User: The target is a TfoX family protein from Pseudomonadota.

Target sequence: MPTKSAPPANRQFADYCCDLLSTQGPCVPKRMFGGWGIAIDGMTLAIIADVGGGEKLWLKGDEEARARFEAAGCERFTYQMKDRLASMGYYTAPEEAMDSQDAMRPWAQLALECALRARVAKPSKAAAKRAPARKPAAKASRKSPQASAKAKR

Starting nanobody, numbered sequentially along the chain: QVQLVESGGGLVQPGGSLRLSCAASGIIFEILFVGWYRQAPGKQRELVARSIGYGNTKYADSVKGRFTISRDNDKSTVYLQMNSLKPEDTAVYYCNINELDEDTGDFEDSWGQGTQVTVSS

Modelled complex:
Amino acid sequence: MPTKSAPPANRQFADYCCDLLSTQGPCVPKRMFGGWGIAIDGMTLAIIADVGGGEKLWLKGDEEARARFEAAGCERFTYQMKDRLASMGYYTAPEEAMDSQDAMRPWAQLALECALRARVAKPSKAAAKRAPARKPAAKASRKSPQASAKAKR
Amino acid sequence: QVQLVESGGGLVQPGGSLRLSCAASGIIFEILFVGWYRQAPGKQRELVARSIGYGNTKYADSVKGRFTISRDNDKSTVYLQMNSLKPEDTAVYYCNINELDEDTGDFEDSWGQGTQVTVSS
């Protein structure tokens, strides 16, 4: 007689989604949002979150991929902020993509491409904002006549 | 890095109220997700309340109608109003914040060290 409890329903969905996306490589689930993030090589590939319609898989996208997601009828992740409706570059997969690894593969590949583009394009804002300013640049800006590199201030 | 400090816990009689606060420092991106979790001795940590943005909230069934999560992103602060407290609400309460890094689409997950809430006559 089995005595082991089944995993929670949201954990079962996270495991299923990791399996669907694993055509791109080893996926690592991580708890976040009261749900899950799914990462590959330290990059977020997808998230699982409930924004009012139940738990859904949201694939990493970007502006280059946006038209492809939207043409397939995919929903963009939106959320209410204090004074505005905001969105971020995450999209549902087409419903049929949820049926198998083969159906998900082109969408998982698109999500990985978006994640790779984001990694290459810019350093993280966290690193940029938390790095101290170089003192010599600030010193030159404040103390010398500012012939060519004057801070616009 | 990001540091979260909970406050407002303490000892209260059944039927009483407490307001928990979670003050964040070092926030540099938009706070997307906020949540409150609790852990009683010998139990697993459980979600109590969460929101995604300002309007998508969820509560554990055991606290619905008694607890209210709110936030003020301008002050990097999250709140939990707890009314009609019961002995079974006794736990350490933890704040959780998740920031969205808009450049990478990655998230930064941060946790507080917790504040004790004790409901006892």
């Amino acid at each position: 007689m089995p005595t082991k409890s089944a995993p929670p329903a949201n954990r079962q969905f996270a495991d299923y989604c990791c399996d669907l996306l694993s055509t791109q490589g080893p996926c690592v689930p991580k708890r976040m949002f009261g749900g899950w993030g799914i990462a590959i090589d330290g990059m977020t590939l997808a998230i699982i979150a409930d924004v009012g319609g139940g738990e859904k898989l949201w694939l990493k996208g970007d502006e280059e991929a946006r038209a492809r997601f939207e043409a397939a009828g995919c929903e963009r992740f939106t959320y209410q902020m204090k004074d505005r409706l905001a969105s971020m570059g995450y999209y549902t997969a087409p419903e049929e993509a949820m049926d198998s690894q083969d159906a998900m593969r082109p969408w998982a590949q698109l999500a990985l491409e978006c994640a790779l583009r984001a990694r290459v394009a810019k350093p993280s804002k966290a690193a940029a904002k938390r790095a101290p300013a170089r003192k010599p640049a600030a010193k030159a800006s404040r103390k010398s006549p500012q012939a060519s590199a004057k801070a616009k201030r | 890095q990001v540091q979260l400090v909970e406050s407002g816990g303490g000892l209260v009689q059944p039927g009483g109220s407490l307001r928990l606060s979670c003050a964040a420092s070092g926030i540099i991106f938009e706070i997307l997700f906020v949540g409150w979790y609790r852990q009683a001795p010998g139990k697993q940590r459980e979600l109590v309340a969460r929101s995604i943005g300002y309007g998508n909230t969820k509560y554990a069934d055991s606290v619905k109608g008694r607890f209210t999560i709110s936030r003020d992103n301008d002050k990097s602060t999250v709140y939990l109003q707890m009314n009609s407290l019961k002995p079974e609400d006794t736990a350490v309460y933890y704040c959780n914040i998740n920031e969205l890094d808009e450049d990478t689409g990655d998230f930064e997950d941060s946790w507080g060290q917790g504040t004790q809430v004790t409901v006892s006559s």

Expert: All structures and mutation effects here are computed predictions, not measurements.

User: The first round is L100Y. The binder's Leu100, in CDR3, rests against target Met88. What happens?

Expert: The mutation is predicted to be harmless. Tyr100 still meets Met88, so the ring apparently fits without adding much. The starting sequence remains the template.

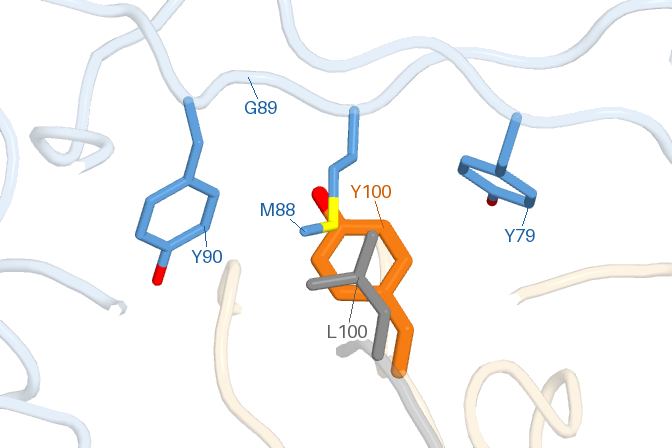
L100Y near target Met88 and Tyr90, with the old side chain gray, the new one orange and target residues blue. These views use one predicted model apiece and draw its polar contacts as dashes; only those that persist from model to model count as bonds in the text.

User: What about Y54M + N56S + N98F? In CDR2, Tyr54 contacts target Met81 and Lys82 and pairs backbones with Gln80, while Asn56 touches and hydrogen-bonds to target Val51. CDR3's Asn98 meets target Phe33.

Expert: Computed binding falls sharply. Met54 preserves the old contacts, Ser56 keeps only the hydrogen bond, and Phe98 moves to target Met32. The binder shifts and loses its salt bridge to Lys82, but no single mutation can be blamed.

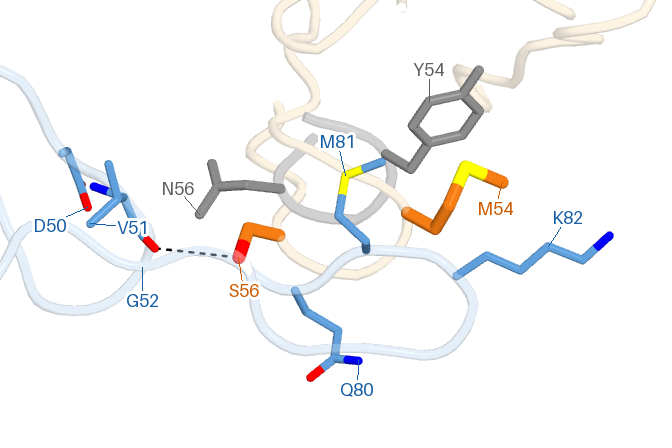
Y54M + N56S near target Val51, Gln80, Met81 and Lys82.

User: Next is L32Y + Y54F + D106S. CDR1's Leu32 touches target Phe33, Tyr79 and Met88, Tyr54 lies along target Gln80 to Lys82, and CDR3's Asp106 grazes target Thr44.

Expert: This is a much poorer predicted binder. It cannot be placed reliably, leaving the cause unclear.

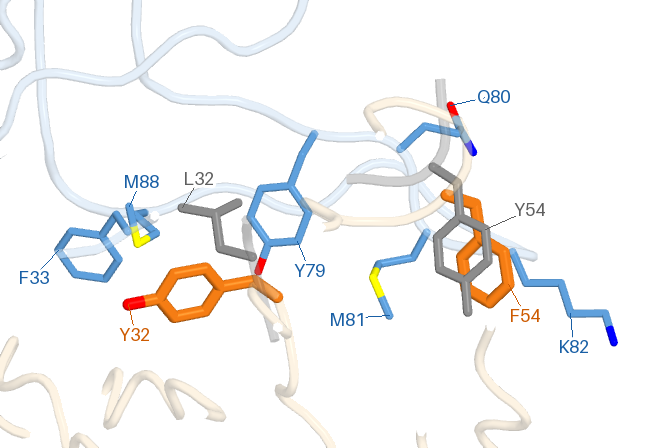
L32Y + Y54F near target Phe33, Tyr79, Met81 and Met88.

User: And G53E + Y54R + D103V? Gly53 brushes target Tyr79 to Met81, Tyr54 pairs with target Gln80, and Asp103 just reaches target Lys122.

Expert: The modelled interface deteriorates badly, with no dependable pose. Replacing glycine might crowd the target strand, though the mutations cannot be separated.

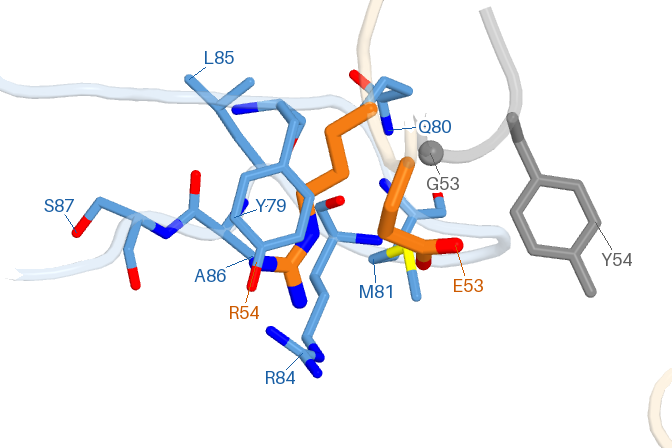
G53E + Y54R, overlaid on the template's pose, near target Tyr79, Gln80 and Met81.

User: How does E30P fare? CDR1's Glu30 hydrogen-bonds to target Tyr79, touches Met81 and forms a salt bridge with Arg84.

Expert: It is predicted to be very harmful. Pro30 makes no stable contact, and the binder shifts. Losing the carboxylate that complements Arg84 probably matters, and proline may also distort the loop.

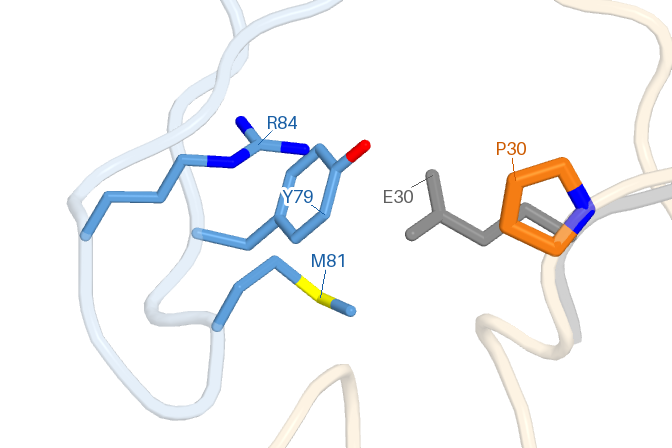
E30P near target Tyr79, Met81 and Arg84.

User: What does D109E do? CDR3's Asp109 has no lasting contact with the target.

Expert: Computed binding goes up, and this variant becomes the template. The pose adjusts, but Glu109 has no lasting contact either, so the contacts do not explain the gain.

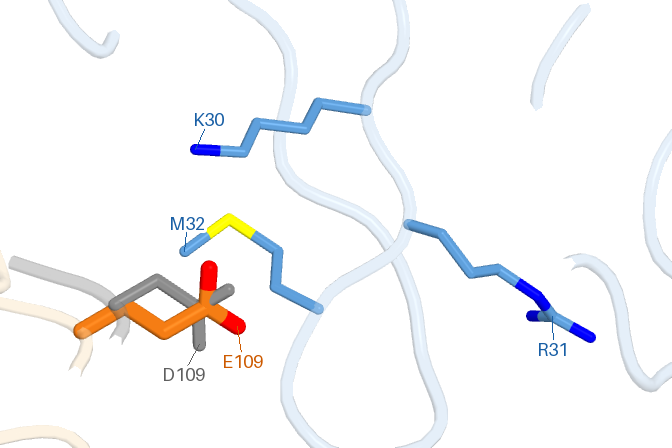
D109E near target Lys30, Arg31 and Met32.

User: Now F29K + E30I + F107V. Phe29 touches target Lys125, and Glu30 engages target Tyr79, Met81 and Arg84. CDR3's Phe107 nestles among target Met32, Phe33, Ile47, Met88 and Tyr90.

Expert: The combination is predicted to impair binding. Lys29 loses contact, Ile30 only skims Tyr79, and Val107 retains just Met32 and Phe33. The lost salt bridge and reduced hydrophobic packing could both contribute.

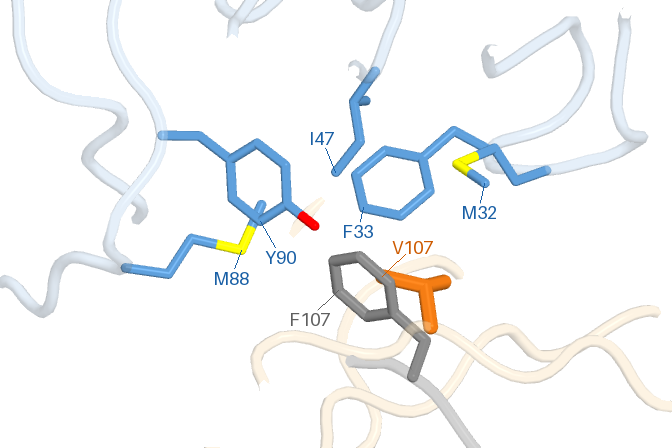
F107V near target Met32, Phe33, Ile47, Met88 and Tyr90.

User: What about E109L, replacing the glutamate that has no steady target partner?

Expert: The modelled interface deteriorates greatly. Leu109 reaches target Phe33, but binder Phe107 loses that contact, and binder Asp106 loses a salt bridge to target Lys60. The new hydrophobic group may draw the binder into a less favorable arrangement.

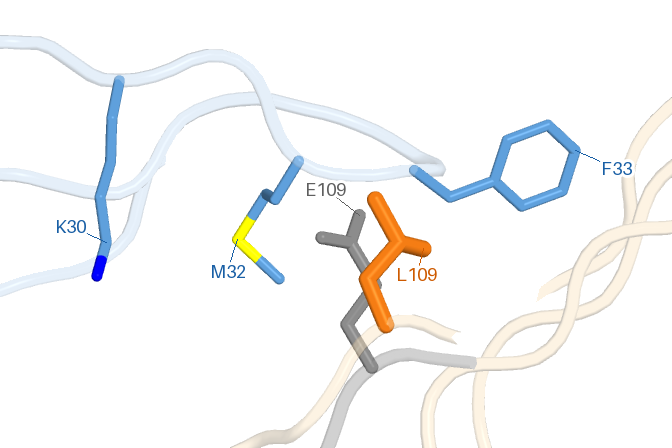
E109L near target Lys30, Met32 and Phe33.

User: And F107W? Phe107 occupies the hydrophobic patch running from target Met32 to Tyr90.

Expert: Computed binding drops steeply. Of the old partners, Trp107 keeps only Met32, turning instead to target Lys30, Arg31, Gly37 and Thr44 and hydrogen-bonding to Arg31's backbone. The indole seems too large for the original site.

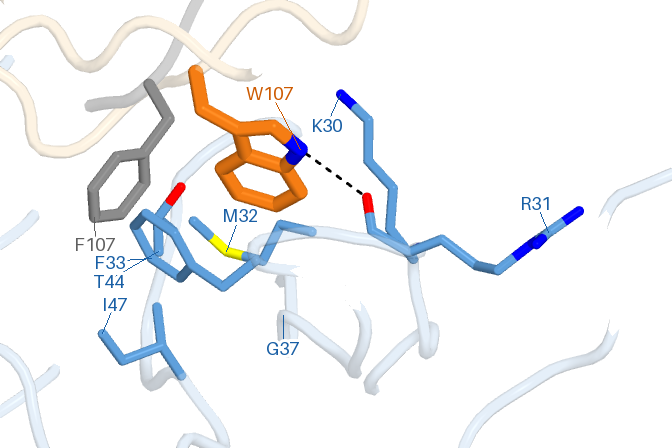
F107W near target Lys30, Arg31, Met32 and Thr44.

User: Next is F33P + R50D + G105L. Binder Phe33 touches target Phe33 and Phe77, Arg50 hydrogen-bonds to target Asp50's backbone, and Gly105's backbone bonds to target Tyr90.

Expert: These are predicted to impair binding severely, and no trustworthy pose emerges. Removing a ring, placing an acid near target Asp50 and enlarging a loop glycine are all plausible causes.

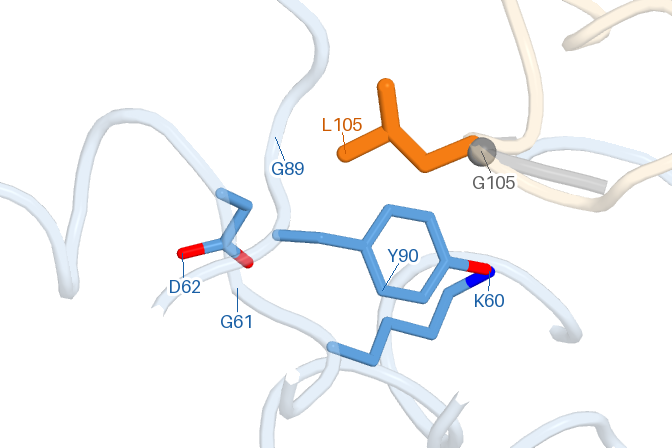
G105L near target Lys60, Gly89 and Tyr90.

User: How about I52L? CDR2's Ile52 leans on target Phe77.

Expert: It makes a poorer predicted binder. Leu52 still touches Phe77 in a shifted pose, so the contacts offer no clear reason.

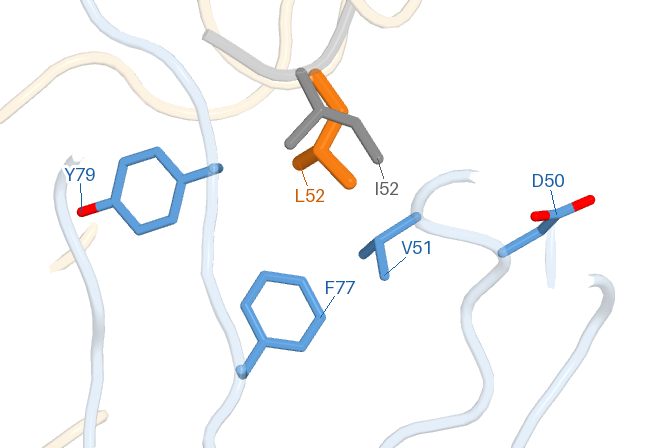
I52L near target Val51, Phe77 and Tyr79.

User: What does L32F do? In this template, Leu32 contacts target Tyr79 and Met88.

Expert: Computed binding is essentially unchanged, and the template stays. Phe32 keeps both partners and adds target Phe33 and Phe77. The hydrophobic surroundings appear to accept the ring without rewarding it.

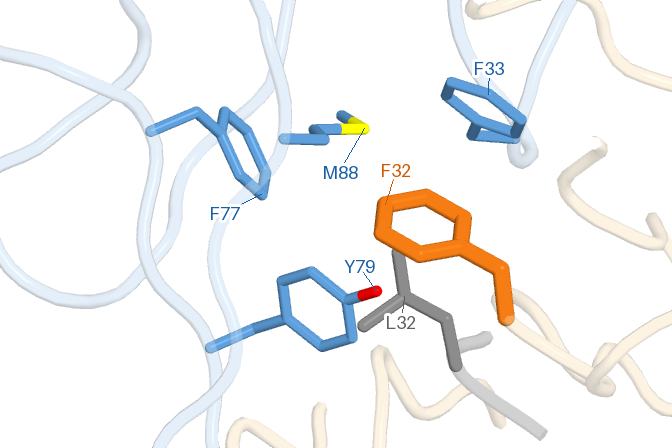
L32F near target Phe33, Phe77, Tyr79 and Met88.

User: And L32W, replacing that same leucine against target Tyr79 and Met88?

Expert: This mutation is predicted to be harmful. Trp32 reaches the same target residues as Phe32 did, which suggests that its extra bulk strains the fit.

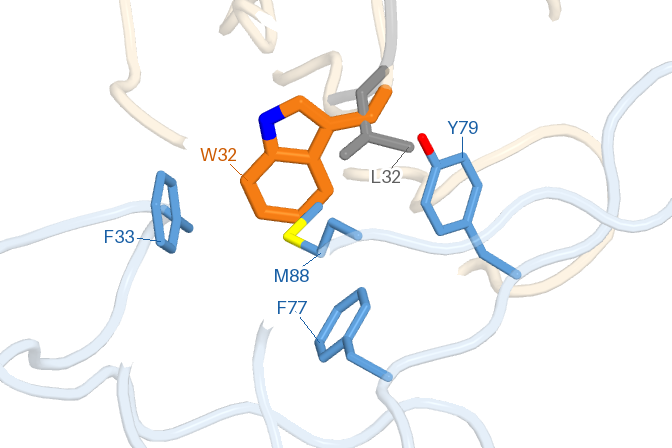
L32W near target Phe33, Phe77, Tyr79 and Met88.

User: Now L32P + I52L + L100Y. Leu32 touches target Tyr79 and Met88, Ile52 touches target Phe77, and Leu100 touches target Met88.

Expert: The modelled interface improves, making this the new template. Pro32 keeps leucine's partners, and Leu52 spans target Val51, Phe77 and Tyr79. Tyr100 adds target Tyr90 and a hydrogen bond to Gly89's backbone.

Alone, I52L is predicted to be harmful and L100Y, on the starting sequence, harmless. The compact proline may let both settle differently, but L32P is not tested alone, so the gain belongs to the combination.

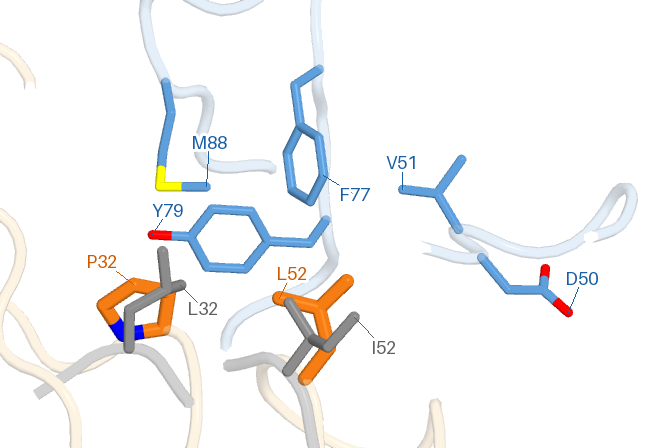
L32P + I52L near target Val51, Phe77, Tyr79 and Met88.

User: What about F107V by itself? Phe107 still contacts target Met32, Phe33, Ile47, Met88 and Tyr90.

Expert: Computed binding goes down. Val107 keeps most of those neighbors but trades Ile47 for Thr44. Valine probably underfills a site that tryptophan overfills.

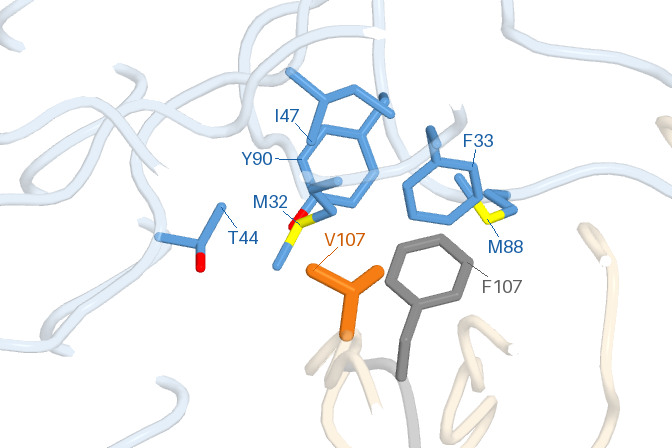
F107V near target Met32, Phe33, Thr44, Ile47 and Met88.

User: Which design is best overall?

Expert: The one carrying L32P + I52L + L100Y + D109E. It is a far better predicted binder than the start, with a confidently modelled interface.

Final sequence: QVQLVESGGGLVQPGGSLRLSCAASGIIFEIPFVGWYRQAPGKQRELVARSLGYGNTKYADSVKGRFTISRDNDKSTVYLQMNSLKPEDTAVYYCNINEYDEDTGDFEESWGQGTQVTVSS

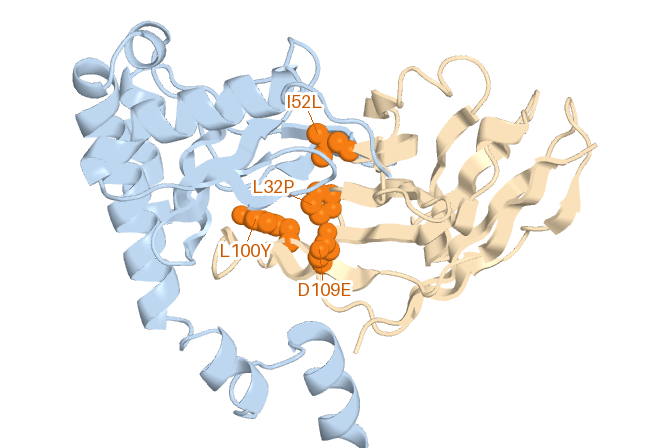
The final complex, with the target pale blue, the binder pale orange and side chains that differ from the start as orange spheres.

User: What does this target want from a binder?

Expert: The predictions favor well-sized hydrophobic groups bordered by polar contacts. At binder position 107, phenylalanine suits the patch of target Met32, Phe33, Ile47, Met88 and Tyr90 better than valine or tryptophan. Binder Pro32, Leu52 and Tyr100 are favored as a set, covering target Val51, Phe77, Tyr79, Met88 and Tyr90.

Around them, the best model pairs binder Glu30, Asp74 and Asp106 with target Arg84, Lys82 and Lys60, respectively. Binder Tyr54 pairs backbones with target Gln80, and binder Phe33, Arg50 and Asn98 surround target Phe33. Of these, only Glu30 is tested alone. Glutamate is also favored at binder position 109, despite lacking a steady partner.

The predictions argue against proline at 30, tryptophan at 32 or 107, valine at 107, leucine at 109 and I52L on its own. Added contacts are no guarantee of better computed binding, especially when they displace existing ones.